The target, a DUF402 domain-containing protein from Exiguobacterium (possibly one domain of it): MIKKRYADRRDWRRITQRHYVHEQVENEVFNGHVTLLQLIEVTSPLDVRYGDEIVRIADAGYVWVQQFPIDAHHAVTSMYDAAGQLVQTYIDICLRTGLEDGRVYWEDLFLDLIALPSGQVVSRCG

The starting nanobody, numbered sequentially along its chain: QVQLQESGGGLVQAGGSLRLSCTYSGQTSYINAFGWFRQAPGKERETVATIDAIDGTLQYADAVKGRFTISRDNAKDTVYLEMNSLKPEDTAVYYCASIQSSPNDDEQANWGQGTQVTVSS

Computed backbone of the complex, before any changes:
């Protein structure tokens, strides 16, 4: 099963005010798309559970930095709280990433890796 | 994405009991909650009971408190609604639903097809 997703997260009703920036980057260490999504206002916080650990991934002031390397089969989202602390790194396995009508997208294969600040790595299917 | 299948409905006399089952499958990662809902003819769908998939917290509608019990068996991928002391006003189509959220998806609900419960006087 494959789902096309867009980096601007326009379909997220929780996010009521946002700042979104997209930059195409090419240098010696990275070639691809980088987006920044600042969650200025949300209707309610979003918590996700990984085993015994509950992680808040969205609230007012949070920032998601999303990376889409060219010709890769993964996308990386680093999620920061309002104080600028990393709360998790989320890795999507995808069929492809790209640009469609100016919008950065990826085709999600529903296989995910999550890295927590504790050093714990969690895998999820679906 | 998440598939939900209800069973256990039927015709029962007032004061009787039924147990509804909801088997879930598919992409079940990030399920935050399950619930039972019901819809009587000509009425809006209403919440009956919910179970938080993270901490197990239960919620019940006032009309069913003390009579209905929601539970979950993770080993069987099944959520139950045990209905006791049934009343004619409990007559409805009962639906199972799952609520999920993830780093990629804001909140989503998935619904079963429903199972009819009819309580005769």
């Amino acid at each position: 099963m494959i789902k096309k997703r867009y980096a601007d997260r326009r379909d997220w009703r929780r996010i009521t005010q946002r700042h979104y920036v997209h930059e195409q980057v090419e240098n010696e260490v990275f070639n691809g798309h980088v987006t920044l999504l600042q969650l200025i206002e949300v209707t309610s916080p979003l918590d996700v559970r990984y085993g015994d650990e509950i992680v808040r991934i969205a609230d007012a002031g949070y920032v998601w930095v999303q990376q889409f390397p060219i010709d890769a089969h993964h996308a990386v989202t680093s999620m920061y709280d309002a104080a600028g602390q990393l709360v998790q790194t989320y890795i999507d396995i995808c069929l492809r990433t790209g640009l469609e009508d100016g919008r950065v997208y990826w085709e999600d294969l529903f296989l995910d890796l999550i890295a927590l600040p504790s050093g714990q790595v969690v895998s999820r299917c679906g | 994405q998440v598939q939900l299948q209800e069973s256990g409905g039927g015709l029962v006399q007032a004061g009787g009991s039924l147990r509804l089952s909801c088997t879930y499958s598919g992409q079940t990662s990030y399920i935050n909650a399950f619930g039972w809902f019901r819809q009587a003819p000509g009425k809006e769908r209403e919440t009956v009971a919910t179970i938080d998939a993270i901490d197990g917290t239960l919620q019940y509608a006032d009309a069913v408190k003390g009579r209905f019990t929601i539970s979950r068996d993770n080993a069987k991928d099944t959520v139950y609604l045990e209905m006791n002391s049934l009343k004619p006003e409990d007559t409805a189509v009962y639906y199972c639903a799952s609520i999920q959220s993830s780093p990629n998806d804001d909140e989503q609900a998935n619904w079963g097809q429903g199972t009819q419960v009819t309580v005769s006087s």

The site lay mostly on the target's strands and was rich in arginine. The binder's CDR1 rested against target Val48 and Arg124, and CDR2 against Arg49. CDR3 reached a hydrophobic patch at target Ile57 and Tyr90, bordered by Arg5, Arg9, Trp12, Arg14 and Asp92. All structures and outcomes here were computed, and none was measured in an experiment.

Each variant was built on the template, the best design up to that point. The first combined Ser29Glu and Tyr30His in CDR1. Ser29 had packed on target Arg124 and hydrogen-bonded to the Cys125 backbone, while Tyr30 lay against target Val48 and Arg124. The pair was predicted to bind more weakly and was dropped. His30 made hydrogen bonds to target Arg124 and the Arg49 backbone, but Glu29 only grazed Arg49, so the added negative charge found no salt bridge.

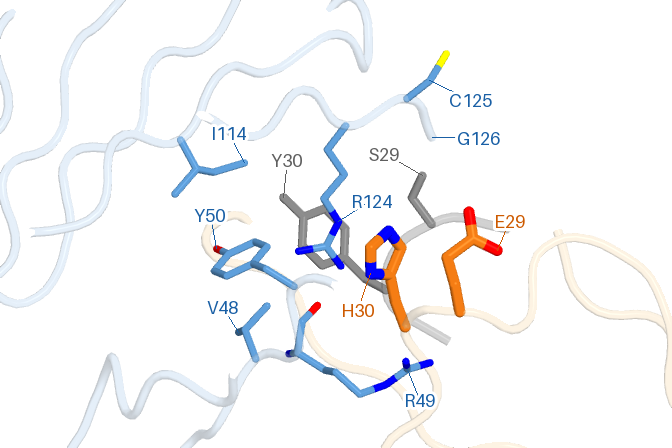
Ser29Glu and Tyr30His near target Val48, Arg49 and Arg124, with old side chains gray, new ones orange and target residues blue. In every panel, a dashed line is a polar contact in that particular model; the text counts only contacts that most of the models share.

Ser29Phe put an aromatic ring in place of the same serine beside target Arg124 and Cys125. Predicted binding hardly moved, and the template stayed. Phe29 packed on target Tyr50, Ile114 and Arg124, but the hydrogen bond was gone and binder Gln27 lost its packing, so gains and losses may have cancelled.

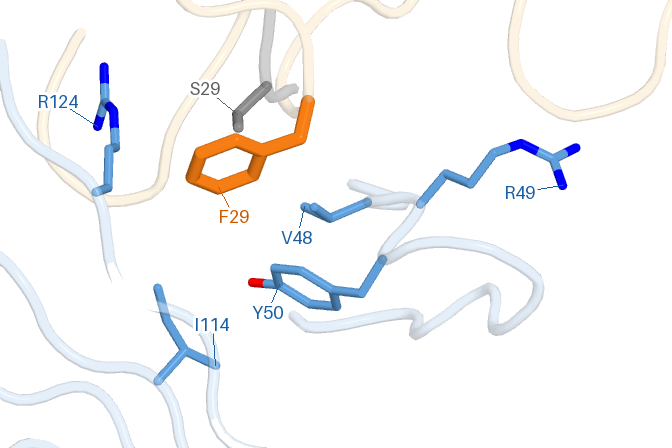
Ser29Phe near target Tyr50, Ile114 and Arg124, with the old binder laid onto the new pose.

Tyr30Leu exchanged the ring lying on target Val48 and Arg124 for a branched aliphatic side chain. By the model, this variant was less likely to bind, and it was set aside. It could not be placed with confidence, leaving no contacts to explain the loss.

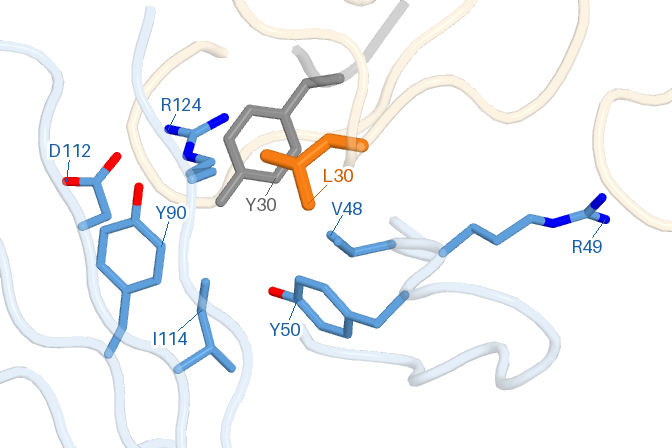
Tyr30Leu among target Val48, Arg49, Tyr50 and Arg124.

In CDR3, Pro103Phe replaced a proline that packed on target Ile57 and Tyr90 and hydrogen-bonded through its backbone to Arg9. Predicted binding became far weaker, and the proline was retained. No reliable pose emerged; phenylalanine may be too large for the patch, or the loop may need proline's rigidity.

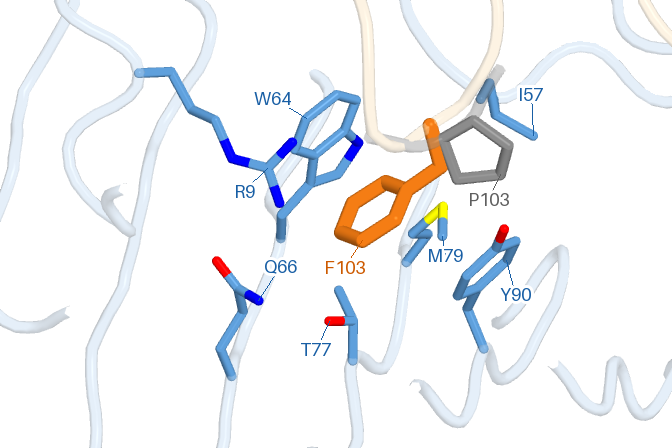
Pro103Phe with target Arg9, Ile57, Trp64, Met79 and Tyr90.

Ser29Phe then returned alongside Ala53Leu in CDR2. Ser29 still touched target Arg124 and Cys125, whereas Ala53 had no lasting contact. This variant was predicted to bind more tightly and became the template. The pose shifted: Phe29 packed on target Tyr50, Gly51 and Val122 and made a backbone-to-backbone hydrogen bond with Gly51. Leu53 lay against target Arg49, whose long aliphatic stem can suit a nonpolar partner. Since Phe29 alone had been neutral, the leucine probably mattered, either by itself or in combination.

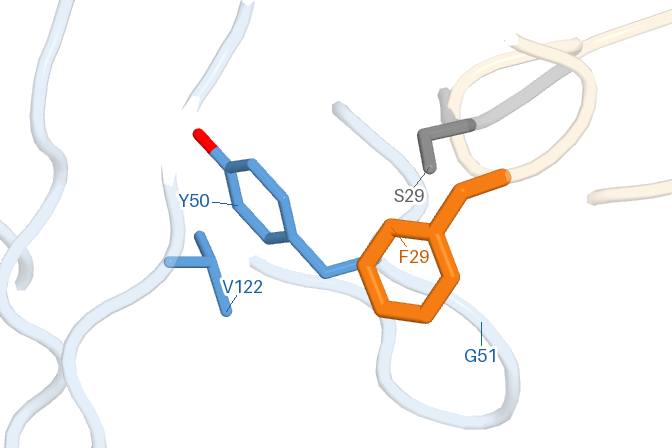
Ser29Phe beside target Tyr50, Gly51 and Val122, with the old binder laid onto the new pose.

Leu53Ala took that leucine off target Arg49, and the accompanying Ser101Arg replaced a CDR3 serine whose backbone hydrogen-bonded to target Arg124. The model made this pair less likely to bind, so neither edit was kept. Ala53 scarcely reached Arg49, binder Phe29 lost its hold on target Gly51, and Arg101 sat close to target Arg14. Lost packing and charge repulsion could each have contributed.

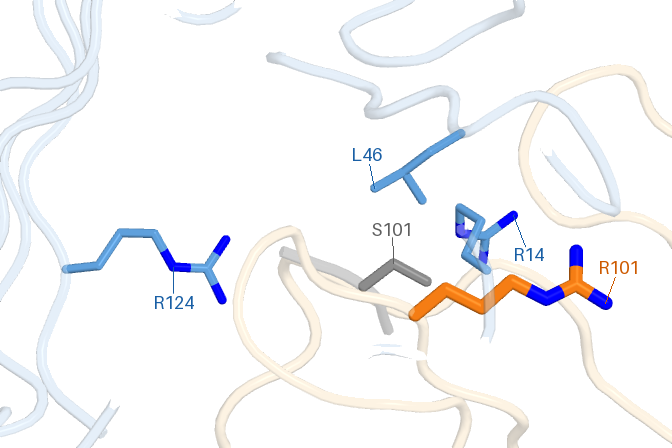
Ser101Arg near target Arg14, Leu46 and Arg124.

Gln108Leu changed a CDR3 residue that had no persistent contact with the target. The variant was more likely to bind, by the model, and took over as the template. Leu108 merely brushed target Arg124, so the contacts do not account for the gain.

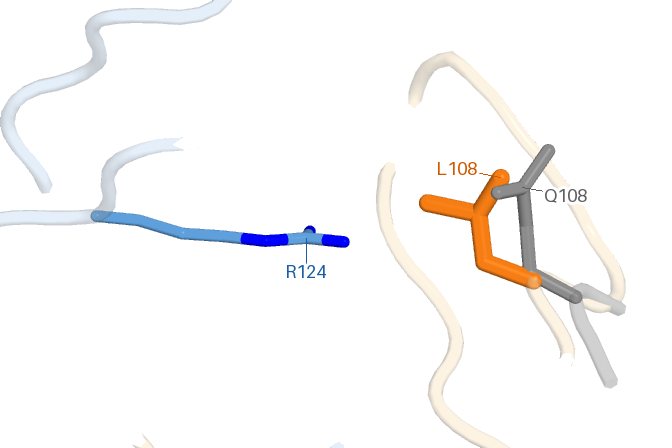
Gln108Leu beside target Arg124.

Ser101Thr and Pro103Glu were tried together. Ser101 lightly touched target Leu46, Asp47, Val48 and Arg124, while Pro103 now packed on target Ile57, Trp64, Met79 and Tyr90 and kept its bond to Arg9. The pair was predicted to bind much more weakly and was discarded. Its pose was uncertain. A carboxylate in that hydrophobic patch would be costly, although the threonine's share cannot be separated out.

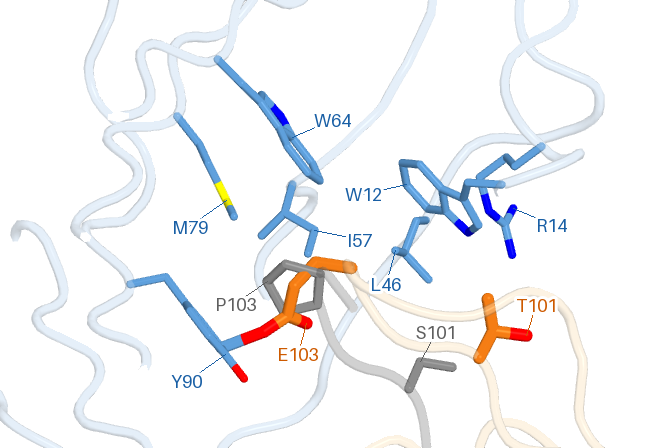
Ser101Thr and Pro103Glu with target Leu46, Ile57, Trp64, Met79 and Tyr90.

Ser101Pro addressed the same serine, with its light contacts to target Leu46 through Val48 and Arg124. Predicted binding tightened, and this became the template. Pro101 packed on target Leu46, and the backbones of binder residues 100 and 101 both hydrogen-bonded to Arg124, though binder Asp105 lost its salt bridge to target Arg5. The ring probably supplied a nonpolar surface while steadying the loop.

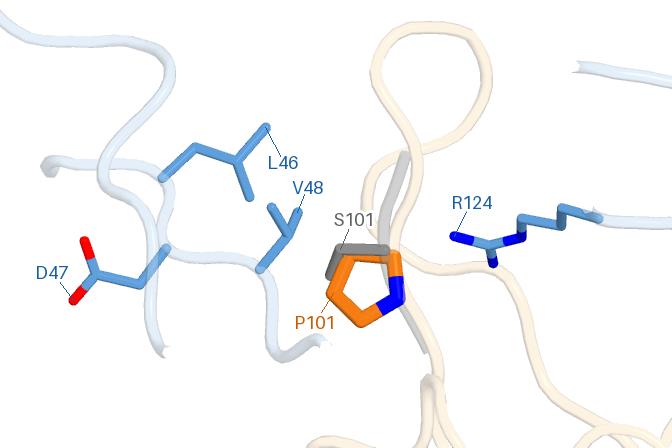
Ser101Pro with target Leu46, Asp47, Val48 and Arg124.

Asn104Tyr replaced a CDR3 residue that packed on target Arg5 and made hydrogen bonds to Arg5, Arg9 and Asp92. The model rated this variant far less likely to bind, and the asparagine stayed. Tyr104 packed on target Arg5, Arg9, Tyr90 and Trp106 and still bonded to Asp92, but the hydrogen bonds to both arginines disappeared. Binder Pro103 also came off target Ile57. The bulky ring apparently disrupted a polar network that extra packing could not replace.

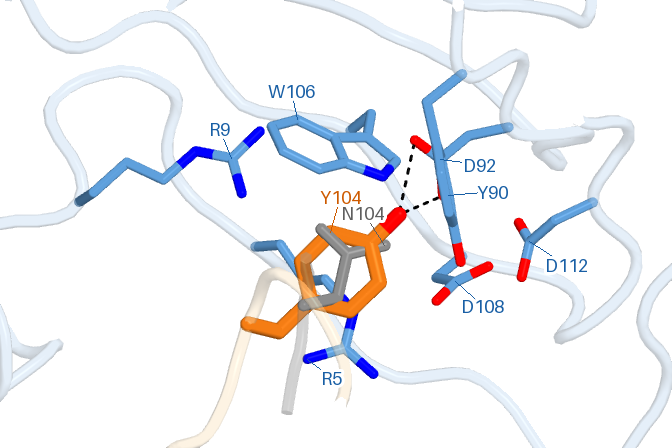
Asn104Tyr among target Arg5, Arg9, Tyr90, Asp92 and Trp106.

Back in CDR1, Phe29Ile removed the ring that packed on target Tyr50, Gly51 and Val122. Predicted binding was essentially unchanged, as was the template. Ile29 gave up Tyr50 and Val122 but kept the packing and backbone hydrogen bond with Gly51.

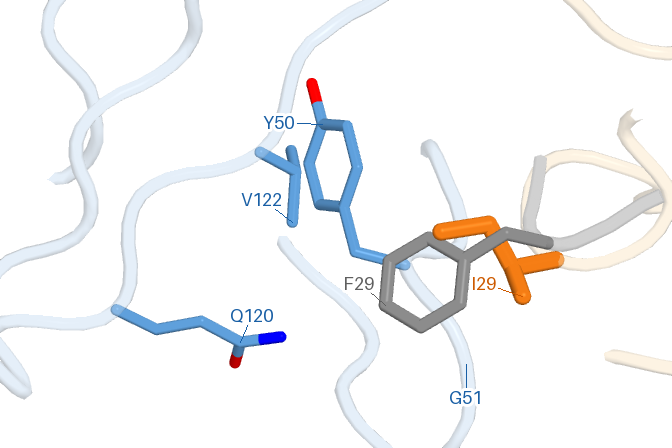
Phe29Ile beside target Tyr50, Gly51 and Val122.

Phe29Asp put a small, charged residue against the same three target residues. It was about as likely to bind, by the model, and Phe29 remained. Asp29 also held on to target Gly51, suggesting that in this pose the position worked mainly through its backbone.

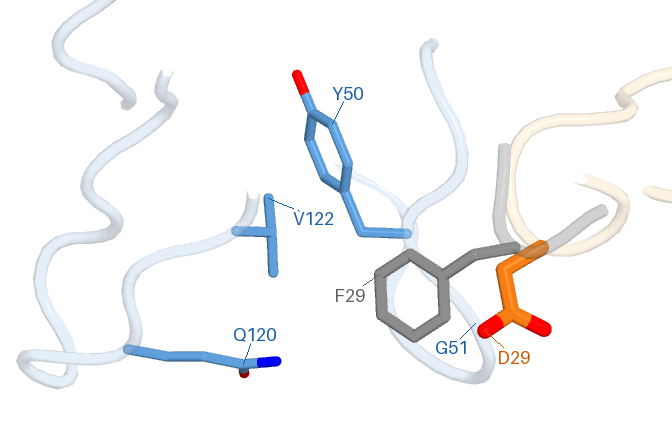
Phe29Asp beside target Tyr50, Gly51 and Val122.

Thr28Trp came paired with Tyr30Ala. Thr28 had only skimmed target Arg49, whereas Tyr30 now packed on target Tyr50, Val122, Ser123 and Arg124 and hydrogen-bonded to the Ser123 backbone. Weaker binding was predicted, and the pair was dropped. Trp28 found no stable partner, Ala30 touched only Tyr50, and binder Gln27 and Phe29 each lost some packing. Either edit could have unsettled the loop.

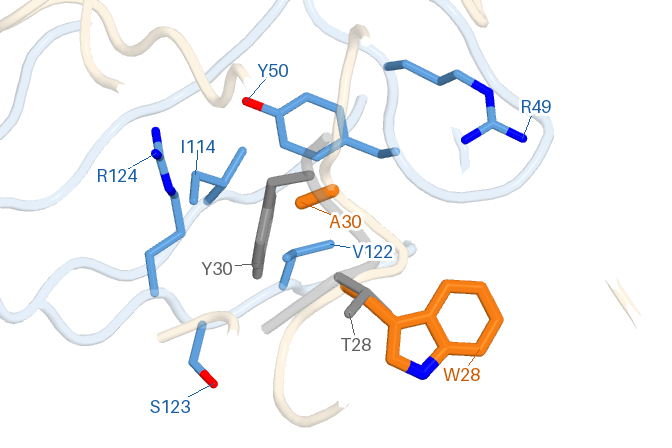
Thr28Trp and Tyr30Ala near target Arg49, Tyr50, Val122 and Arg124.

Asn32Pro replaced a CDR1 side chain that hydrogen-bonded to the backbone of target Asp47 and Arg49. The variant was much less likely to bind, by the model, and was not kept. It had no dependable pose. Proline cannot donate hydrogen bonds to that strand, and it may also have distorted the loop.

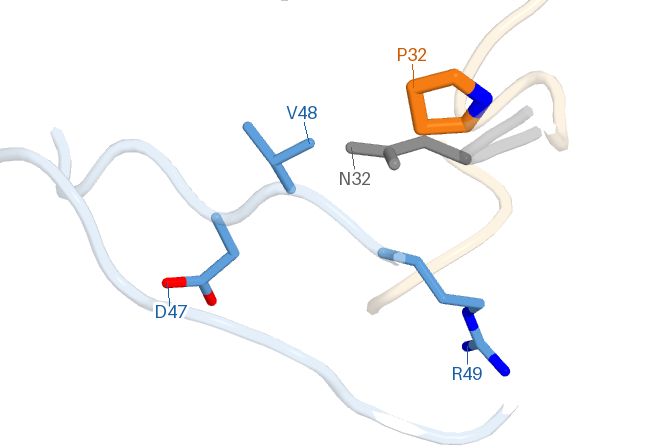
Asn32Pro with target Asp47, Val48 and Arg49.

Asp52Asn neutralized a CDR2 residue with no steady hold on the target. It made no real difference to predicted binding, and the template stood. Asn52 likewise stayed clear of the target, which probably explains why the charge mattered so little.

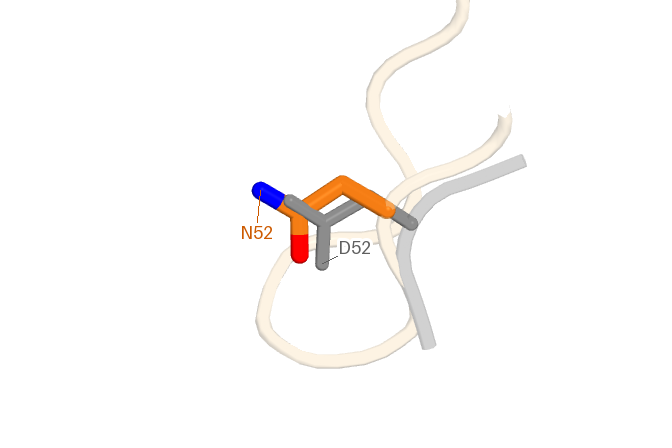
Asp52Asn, with no target residue close enough to be drawn.

Ile31Thr altered a CDR1 residue that met target Arg49 through a backbone hydrogen bond. The model found it roughly as likely to bind, and the isoleucine was left in place. Thr31 preserved the bond, as expected for a main-chain contact. Binder Leu53 lost its packing on Arg49 at no evident cost, which argues against that contact alone explaining the earlier gain.

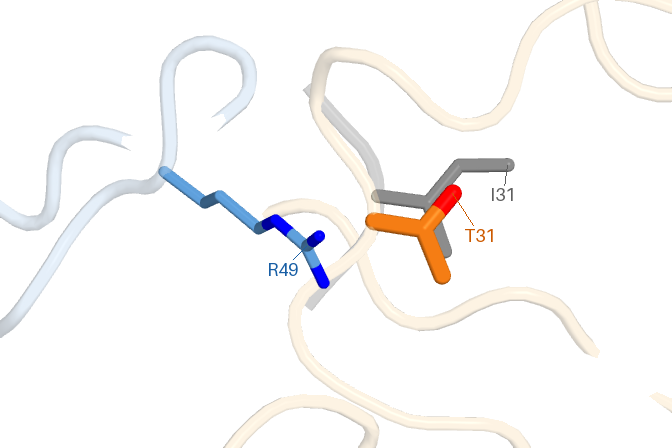
Ile31Thr beside target Arg49.

Tyr30Ser removed the ring that lay on target Tyr50 and Val122 through Arg124. Predicted binding stayed about level, and the template was retained. Ser30 touched only Tyr50, so the tyrosine's many contacts seem to have been dispensable in this pose. That casts some suspicion on Trp28 in the earlier pair, although alanine and serine need not behave alike.

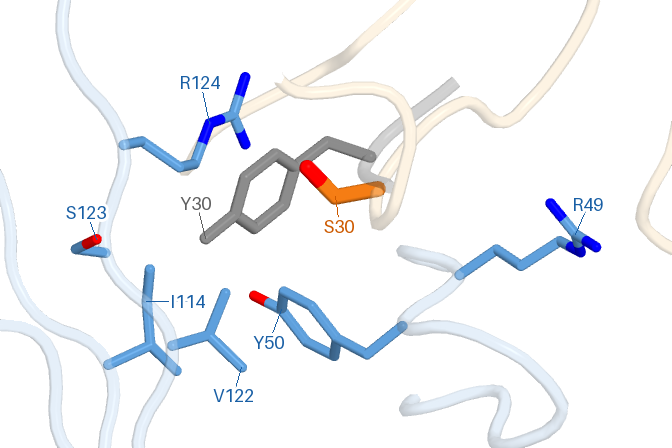
Tyr30Ser near target Tyr50, Val122, Ser123 and Arg124.

The best design carried Ser29Phe, Ala53Leu, Ser101Pro and Gln108Leu. It had a confidently modelled interface and was predicted to bind far more tightly than the starting nanobody.

Its sequence: QVQLQESGGGLVQAGGSLRLSCTYSGQTFYINAFGWFRQAPGKERETVATIDLIDGTLQYADAVKGRFTISRDNAKDTVYLEMNSLKPEDTAVYYCASIQPSPNDDELANWGQGTQVTVSS

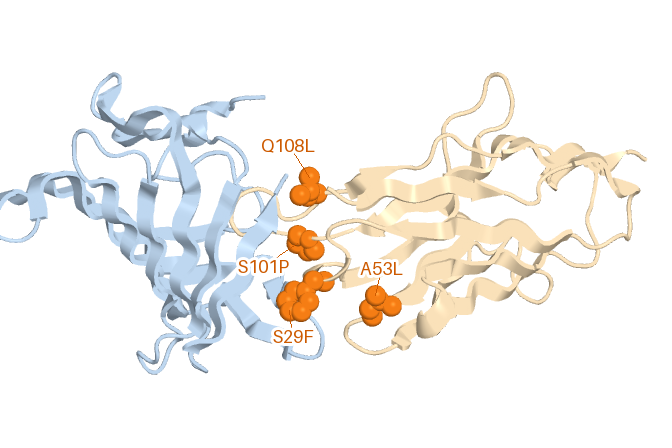
The final complex, with the target pale blue, the binder pale orange and side chains that differ from the start as orange spheres.

Against this target, the predictions favor a CDR3 with compact, rigid side chains: Pro101 on target Leu46, and Pro103 on target Ile57, Trp64, Met79 and Tyr90. Beside them they favor the small amide of Asn104, bonded to target Arg9 and Asp92. Binder Asp106 paired with target Arg14 at both start and finish, but was never varied. In CDR1 they favor Asn32 and backbone hydrogen bonds along target Asp47 to Gly51, while the side chains at binder positions 29, 30 and 31 had some latitude in the shifted pose. Leucine was favored at 108 and, together with Phe29, at 53, for reasons the contacts leave partly open. The clearest things to avoid are large aromatics at 103 or 104 and proline at 32, along with leucine at 30 in the starting pose. Glutamate at 103 and arginine at 101 also look unfavorable, though each was tested only alongside another edit.